Redesigning an antibody Fv against a PTS EIIA domain

Our target is a PTS EIIA type-2 domain-containing protein from Spirochaetota: MNLRTVLTPETVELHLKGTTKEQIIDEMLEILIKAGKVTDKAAALECVLDRERKMSTGMKHGIAIPHGKTDTVSDLVACIGISDNPVDFDSLDQEPCRIFIMTLSPVNKTGPHLQFLAEVSLLFKSADKRQEILKTNDKAEVIRILTE

Our starting Fv has a heavy chain (HC) and a light chain (LC), each numbered sequentially: VH: DVQLQESGPSLVKPSQTLSLTCSVTGDSISVDLWSWIRKFPGNRLEYMGFVFFNDFIYYNPSLKSRISITRDTSKNQYYLDLNSVTTEDTATYYCANTDKPYWGQGTLVTVSA VL: DIVLTQSPATLSVTPGNSVSLSCRASQSVDDEFHWYQQKSHESPRLLIKYASTLVSGIPSRFSGSGSGTDFTLSINSVETEDFGMYFCQQSLEEYRTFGGGTKLEIK

Folding the sequences together gives this model.
């Protein structure tokens, strides 16, 4: 999977304003709608919230990965959001999150989804890359940091 | 450099549980996909499953009732348990991160009475 | 379940000649398709990823083509070090099925 085929500057938002998990998930879906990647917001929202209720997708080091499977998309779609303020996502390390990576994939195409998540997992290993992403005002730079 | 090393018994009796450990050095197993793959006599490869974040554990459907893959991030190890083995489970077992890629050297496990 | 069928099962070739190995998927896997080499007493080695992308460090005599259900691995001017087993693999599904393998042997 090539991150540059899934992510474009239109799928990056640098200033999420939500203060709750649900508000962040709603804003992230709006990124995908605005980029033309999702047309059925209600179906997408329901699948992400249903997944989140089973187990929080707040991970470590201020990163959360809200996601869902839905046949309302034909291929993997993804977006990245950076929040101005820390948001509680009930994360594994108990820290609030500022870096959000949302994915939606068809039910039967999980391989590309997992490969995408494996590639972005470098953010858990690199404090330098996390800091660069949090400081930038350039959407294309976010993508560059992830692909390099 | 990253190294993966399989360890465990080389002989297991039918109906017992085959248990293997993969020890990883040079990289962290707390993220990424970490897999078990086996090669049967006759050179057929079978992807058994993987672990990635605890809620992303996937198994080959043909093994789903018998297989368990777990990890201990404090030891940087991940594990394979295969229950109720038969002689059909005789194979060389590999741990791997196929995306990087990294592979262990493989360990032959024979299932025999 | 996605089944990958490799042909031929065995291919005998004189070094210097070119060969093609075939793999057919039982349903489309898009470009989520890879080729591995395994020599005796070694772990599998990734040659081609995503149908046609040559992995860094793999000789340029290896190439891959195809999409959907029909895939081909080509070896231009086979060298003695190329003999061994070749496997195709799909990654569209998370359990990532392998083909049955093609043995490439000296003629």

All structures and binding outcomes here are computed predictions; none has been measured.

We begin with LC Y50Q/L92S/E94N, which is predicted to engage the target less strongly than the starting design. Originally, LC Leu92 rests against target Lys109 and Pro112, LC Glu94 hydrogen-bonds to target Thr110, and LC Tyr50 only grazes the surface. Shorter side chains may loosen that hold, but the mutant cannot be placed reliably enough to tell.

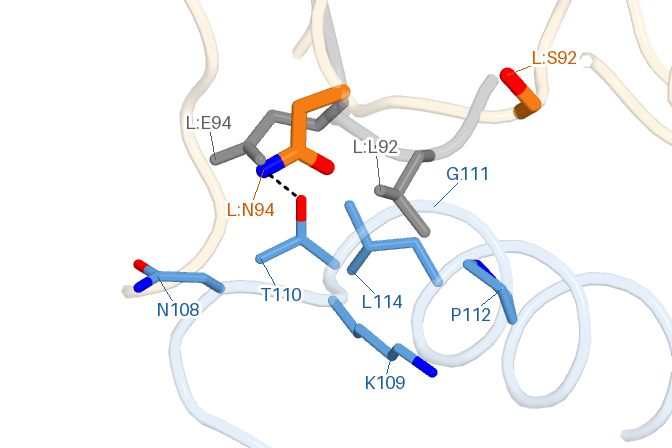
LC L92S/E94N near target Lys109, Thr110 and Pro112, with old side chains gray, new ones orange and target residues blue. Each close-up shows one of several predicted models, with close polar atoms joined by dashes; the description keeps to bonds found in a majority of the models.

The affinity of HC F53Y/D55P is estimated to be close to that of the start, which we keep. HC Tyr53 retains target Met59 and Phe124 but leaves Ile65, and HC Pro55 gives up a salt bridge to target Arg51. Neighbors may compensate: HC Phe56 picks up target Ile65, and HC Asp32 hydrogen-bonds to target Ser121.

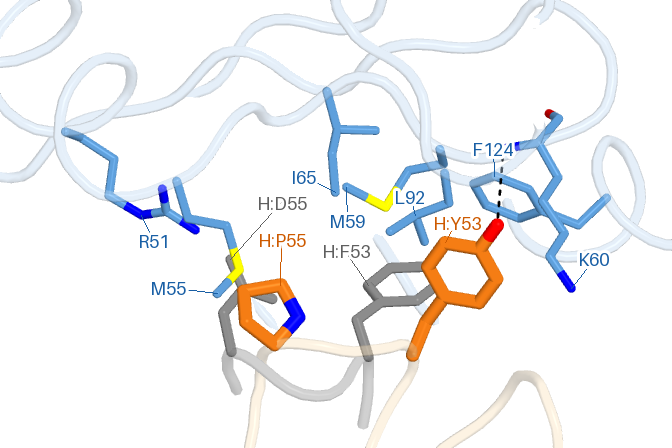
HC F53Y/D55P beside target Arg51, Met59, Ile65 and Phe124.

Carrying HC V31Y/K100R, the binder is expected to attach far more firmly, and this becomes the best design so far. HC Lys100 sits near another positive charge, target Lys125; the arginine instead forms a salt bridge with target Glu119 and leans on Leu122. HC Tyr31 covers target Ser121 and Lys125, as the valine does. Better charge pairing is a plausible reason, though we cannot separate the two replacements.

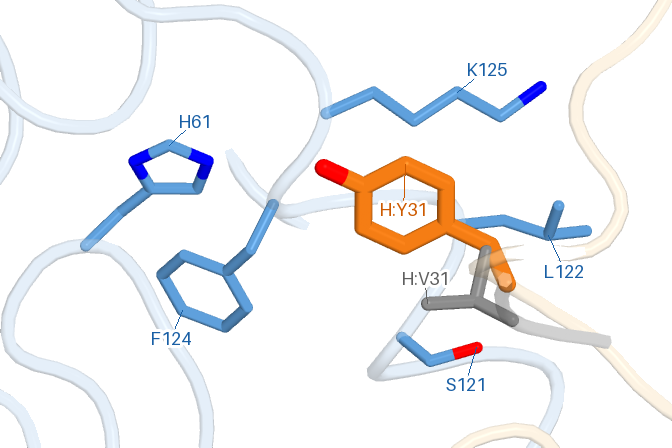
HC V31Y with target Ser121, Phe124 and Lys125.

HC Y31T/F52W is modelled as engaging the target much less strongly than the best design so far. No trustworthy complex emerges, so we reason from the old contacts. HC Phe52 lies against a target helix at Leu117 and Ala118, where tryptophan may be too bulky, while HC Thr31 offers less surface than the tyrosine.

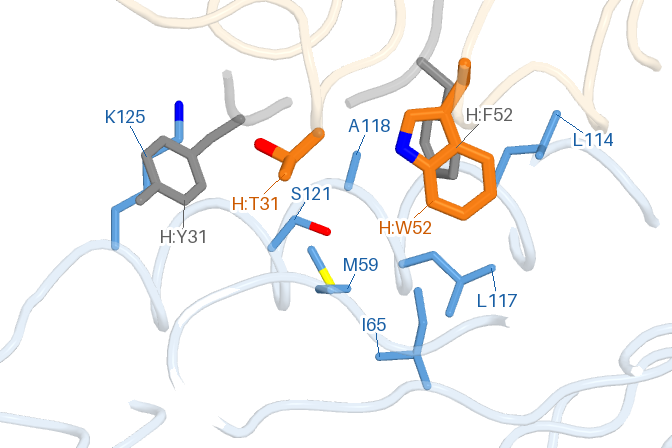
HC Y31T/F52W near target Leu117, Ala118, Ser121 and Lys125.

For HC R100L with LC D30Y, estimated affinity is far lower, and the binding geometry is uncertain. Each replacement removes a salt bridge, one from HC Arg100 to target Glu119, the other from LC Asp30 to target Lys109. Neutral side chains cannot restore those pairs, which probably contributes to the loss.

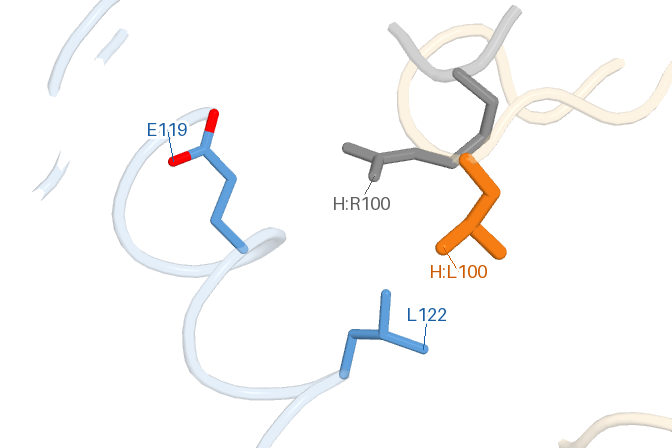
HC R100L with target Glu119 and Leu122.

With HC N54R and LC D30N, the binder is predicted to hold on far less firmly. HC Asn54 makes only glancing contact, whereas the arginine hydrogen-bonds to the target backbone at Gly58 and Asp90. But LC Asn30 loses the bridge to target Lys109, and HC Phe56 and Tyr58 leave target His67 and Leu114, respectively. Those losses seem to outweigh the gains.

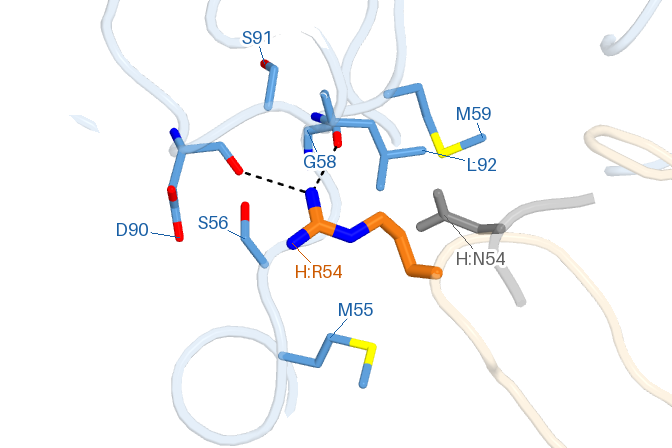
HC N54R among target Met55, Ser56, Gly58 and Asp90.

The HC Y31W/F52R mutant is computed to engage the target much more weakly, with no dependable placement. HC Arg52 would bring a charge to the nonpolar patch at target Leu117 and Ala118, and HC Trp31 may crowd its site. These two positions have again changed together, so either could be responsible.

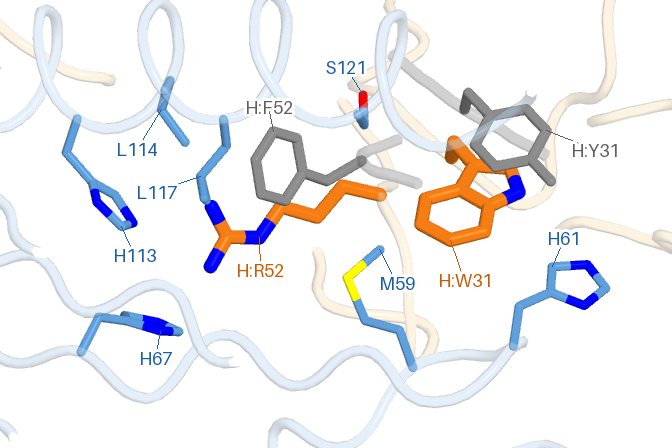
HC Y31W/F52R near target Leu114, Leu117 and Ser121.

LC E93N has a higher estimated affinity than the best design so far, and we carry it forward. The glutamate only brushes target Thr110 and Gly111; the asparagine does the same and also skims target Asn108. The gain belongs to this single replacement, although the contacts do not explain it. Perhaps shedding a negative charge suits this loop.

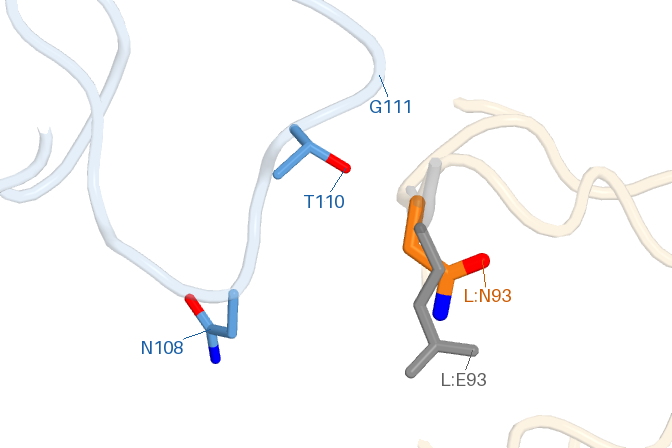
LC E93N beside target Asn108, Thr110 and Gly111.

Carrying HC Y31D/F56I and LC D31S, the binder is expected to attach less firmly. HC Asp31 gains a salt bridge to target Lys125 but gives up the ring that, in the best design so far, lies on target Ser121 and Phe124. HC Ile56 scarcely reaches target His67, where the phenylalanine rests, and LC position 31 has no lasting contact either way. The new charge pair apparently cannot repay the lost packing.

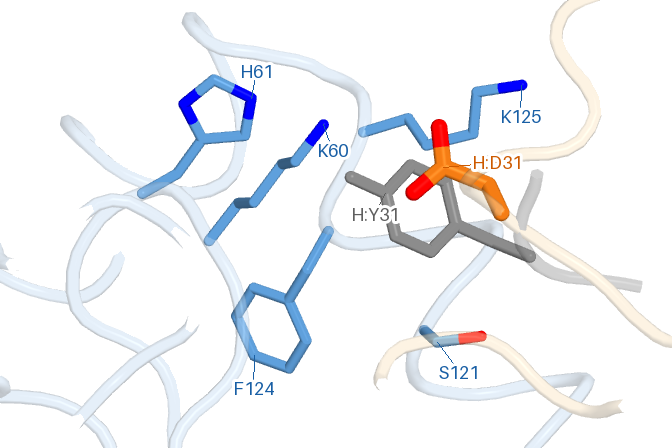
HC Y31D with target Ser121, Phe124 and Lys125.

HC D27R/L33V with LC E94Y is predicted to engage the target less strongly. LC Tyr94 adds a hydrogen bond to target Lys69, and both it and HC Val33 reach target Leu114. However, reversing the charge of HC Asp27 breaks its salt bridge to target Lys125, and that may be the larger effect.

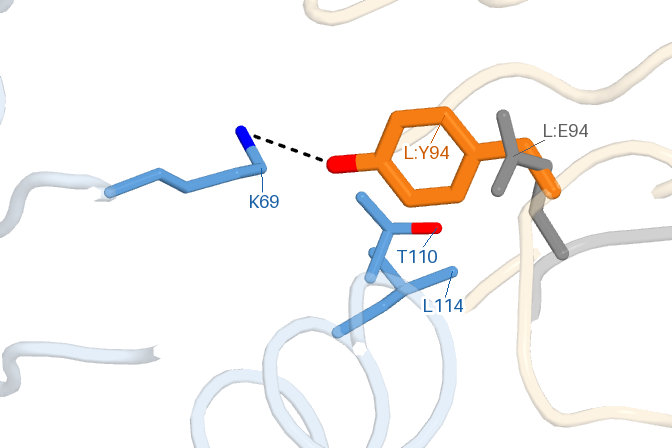
LC E94Y with target Lys69, Thr110 and Leu114.

The affinity of HC Y31S/D32W/F53Y is estimated to be far lower than that of the best design so far. HC Trp32 makes contact with target Ser121, but the small HC Ser31 no longer covers target Phe124. HC Tyr53 also leaves target Ile65, Leu117 and Phe124 for Met59 and Leu92. We have seen that tyrosine tolerated in another mutant, so the trouble probably lies with the other two replacements or with the combination.

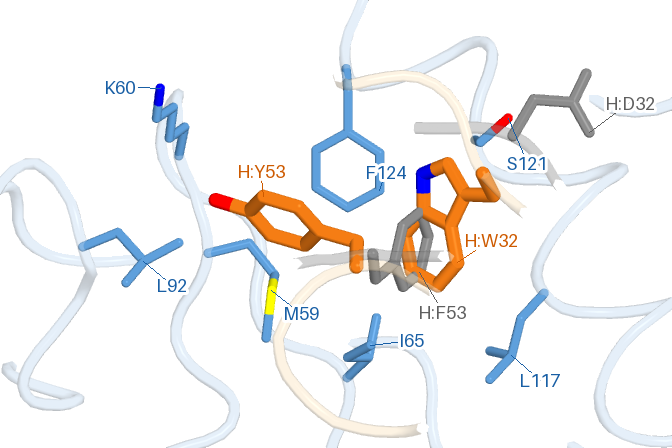
HC D32W/F53Y near target Met59, Leu92, Ser121 and Phe124.

Carrying HC F53R and LC N93D, the binder is expected to attach far less firmly, and we cannot say with confidence where it sits. The arginine would put a charge where HC Phe53 meets the hydrophobic side chains of target Ile65, Leu117 and Phe124. LC Asp93 returns a negative charge to the position where replacing glutamate helped. Both could plausibly contribute.

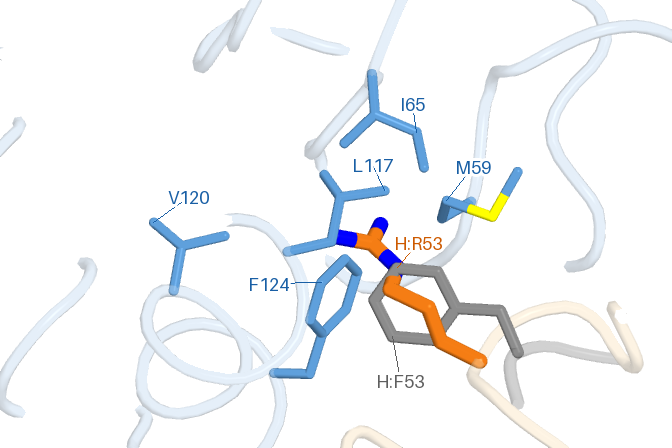
HC F53R, overlaid on the earlier design's pose, near target Ile65, Leu117 and Phe124.

HC L33W with LC Y50H/E94I is modelled as engaging the target about as strongly as the best design so far, which remains in place. LC His50 loses the tyrosine's hydrogen bond to the backbone of target Met1, and LC Ile94 loses the glutamate's bonds to target Thr110. In return, HC Trp33 and LC Ile94 settle against target Leu114. It looks like an even trade of polar for hydrophobic contact.

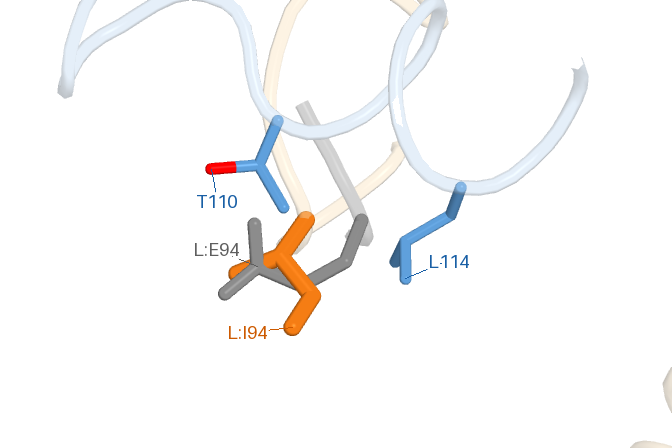
LC E94I with target Thr110 and Leu114.

For HC F53L/N54R, estimated affinity is again about level, and neither replacement is kept. The smaller HC Leu53 holds target Phe124 but loses Ile65 and Leu117. HC Arg54 reaches much farther than the asparagine, hydrogen-bonding to the target backbone at Ser56, Gly58 and Asp90, which may offset that loss. This also suggests that the arginine alone does not account for the large drop we saw alongside LC D30N.

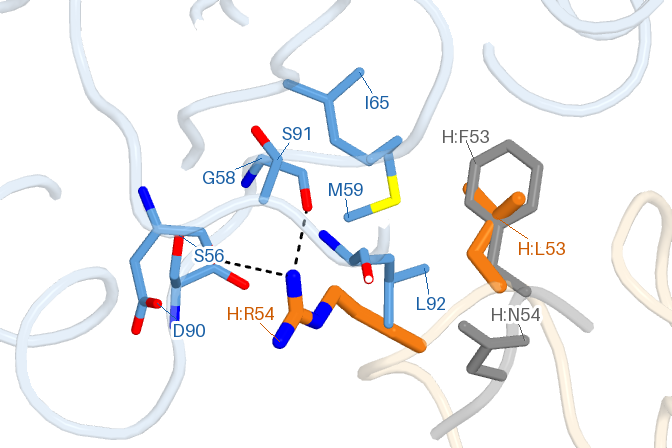
HC F53L/N54R among target Ser56, Gly58, Ile65 and Asp90.

With HC N54Q/F56I/D99L, the binder is predicted to attach more firmly, and we keep all three replacements. Where the asparagine only skims target Leu92, HC Gln54 lies against target Met55 and Met59 and hydrogen-bonds to the backbone of Ser56. HC Ile56 lets go of target His67, HC Leu99 meets target Gln115 as the aspartate does, and HC Leu33 regains target Leu114. The longer reach of glutamine is an attractive explanation, but no mutant isolates it.

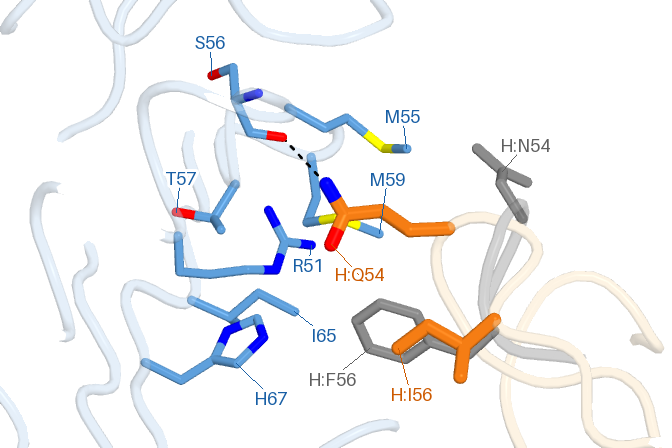
HC N54Q/F56I near target Met55, Ser56, Met59 and His67.

That gives us the best design overall, combining HC V31Y/N54Q/F56I/D99L/K100R with LC E93N. Its interface is modelled with confidence, and it is predicted to bind far more strongly than the start. Here is its sequence: VH: DVQLQESGPSLVKPSQTLSLTCSVTGDSISYDLWSWIRKFPGNRLEYMGFVFFQDIIYYNPSLKSRISITRDTSKNQYYLDLNSVTTEDTATYYCANTLRPYWGQGTLVTVSA VL: DIVLTQSPATLSVTPGNSVSLSCRASQSVDDEFHWYQQKSHESPRLLIKYASTLVSGIPSRFSGSGSGTDFTLSINSVETEDFGMYFCQQSLNEYRTFGGGTKLEIK

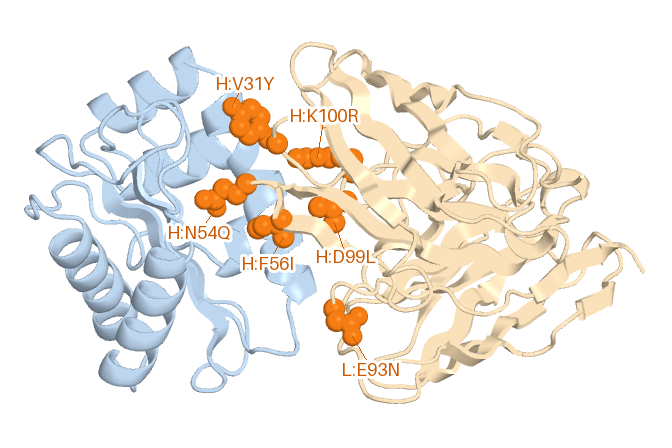
The whole final complex, with the target pale blue, the binder pale orange and the side chains that differ from the start as orange spheres.

So what does this target want from a binder? The predictions favor a hydrophobic center, with HC Leu33, Phe50, Phe52 and Phe53 covering the helical face at target Leu114, Leu117 and Phe124, and HC Tyr31 alongside. Mutants that put arginine at HC position 52 or 53 fare badly, as does the one with tryptophan at 52, while 53 can accept tyrosine or leucine in some combinations. Every mutant that replaces HC Tyr31 loses ground, though always with other changes present.

Around that center, the predictions favor matched charges: HC Asp27 with target Lys125, HC Arg100 with target Glu119, and LC Asp30 with target Lys109. Neutralizing or reversing these looks like something to avoid, whereas the bridge from HC Asp55 appears dispensable.

Along the target's loops, they favor glutamine at HC position 54, asparagine over an acid at LC position 93, and keeping LC Leu92 against target Lys109, with its backbone bonded to that same loop. LC position 94 seems able to take a polar or a hydrophobic side chain. On the whole, the predictions favor adding contacts at these edges while leaving the aromatic center and the three salt bridges intact.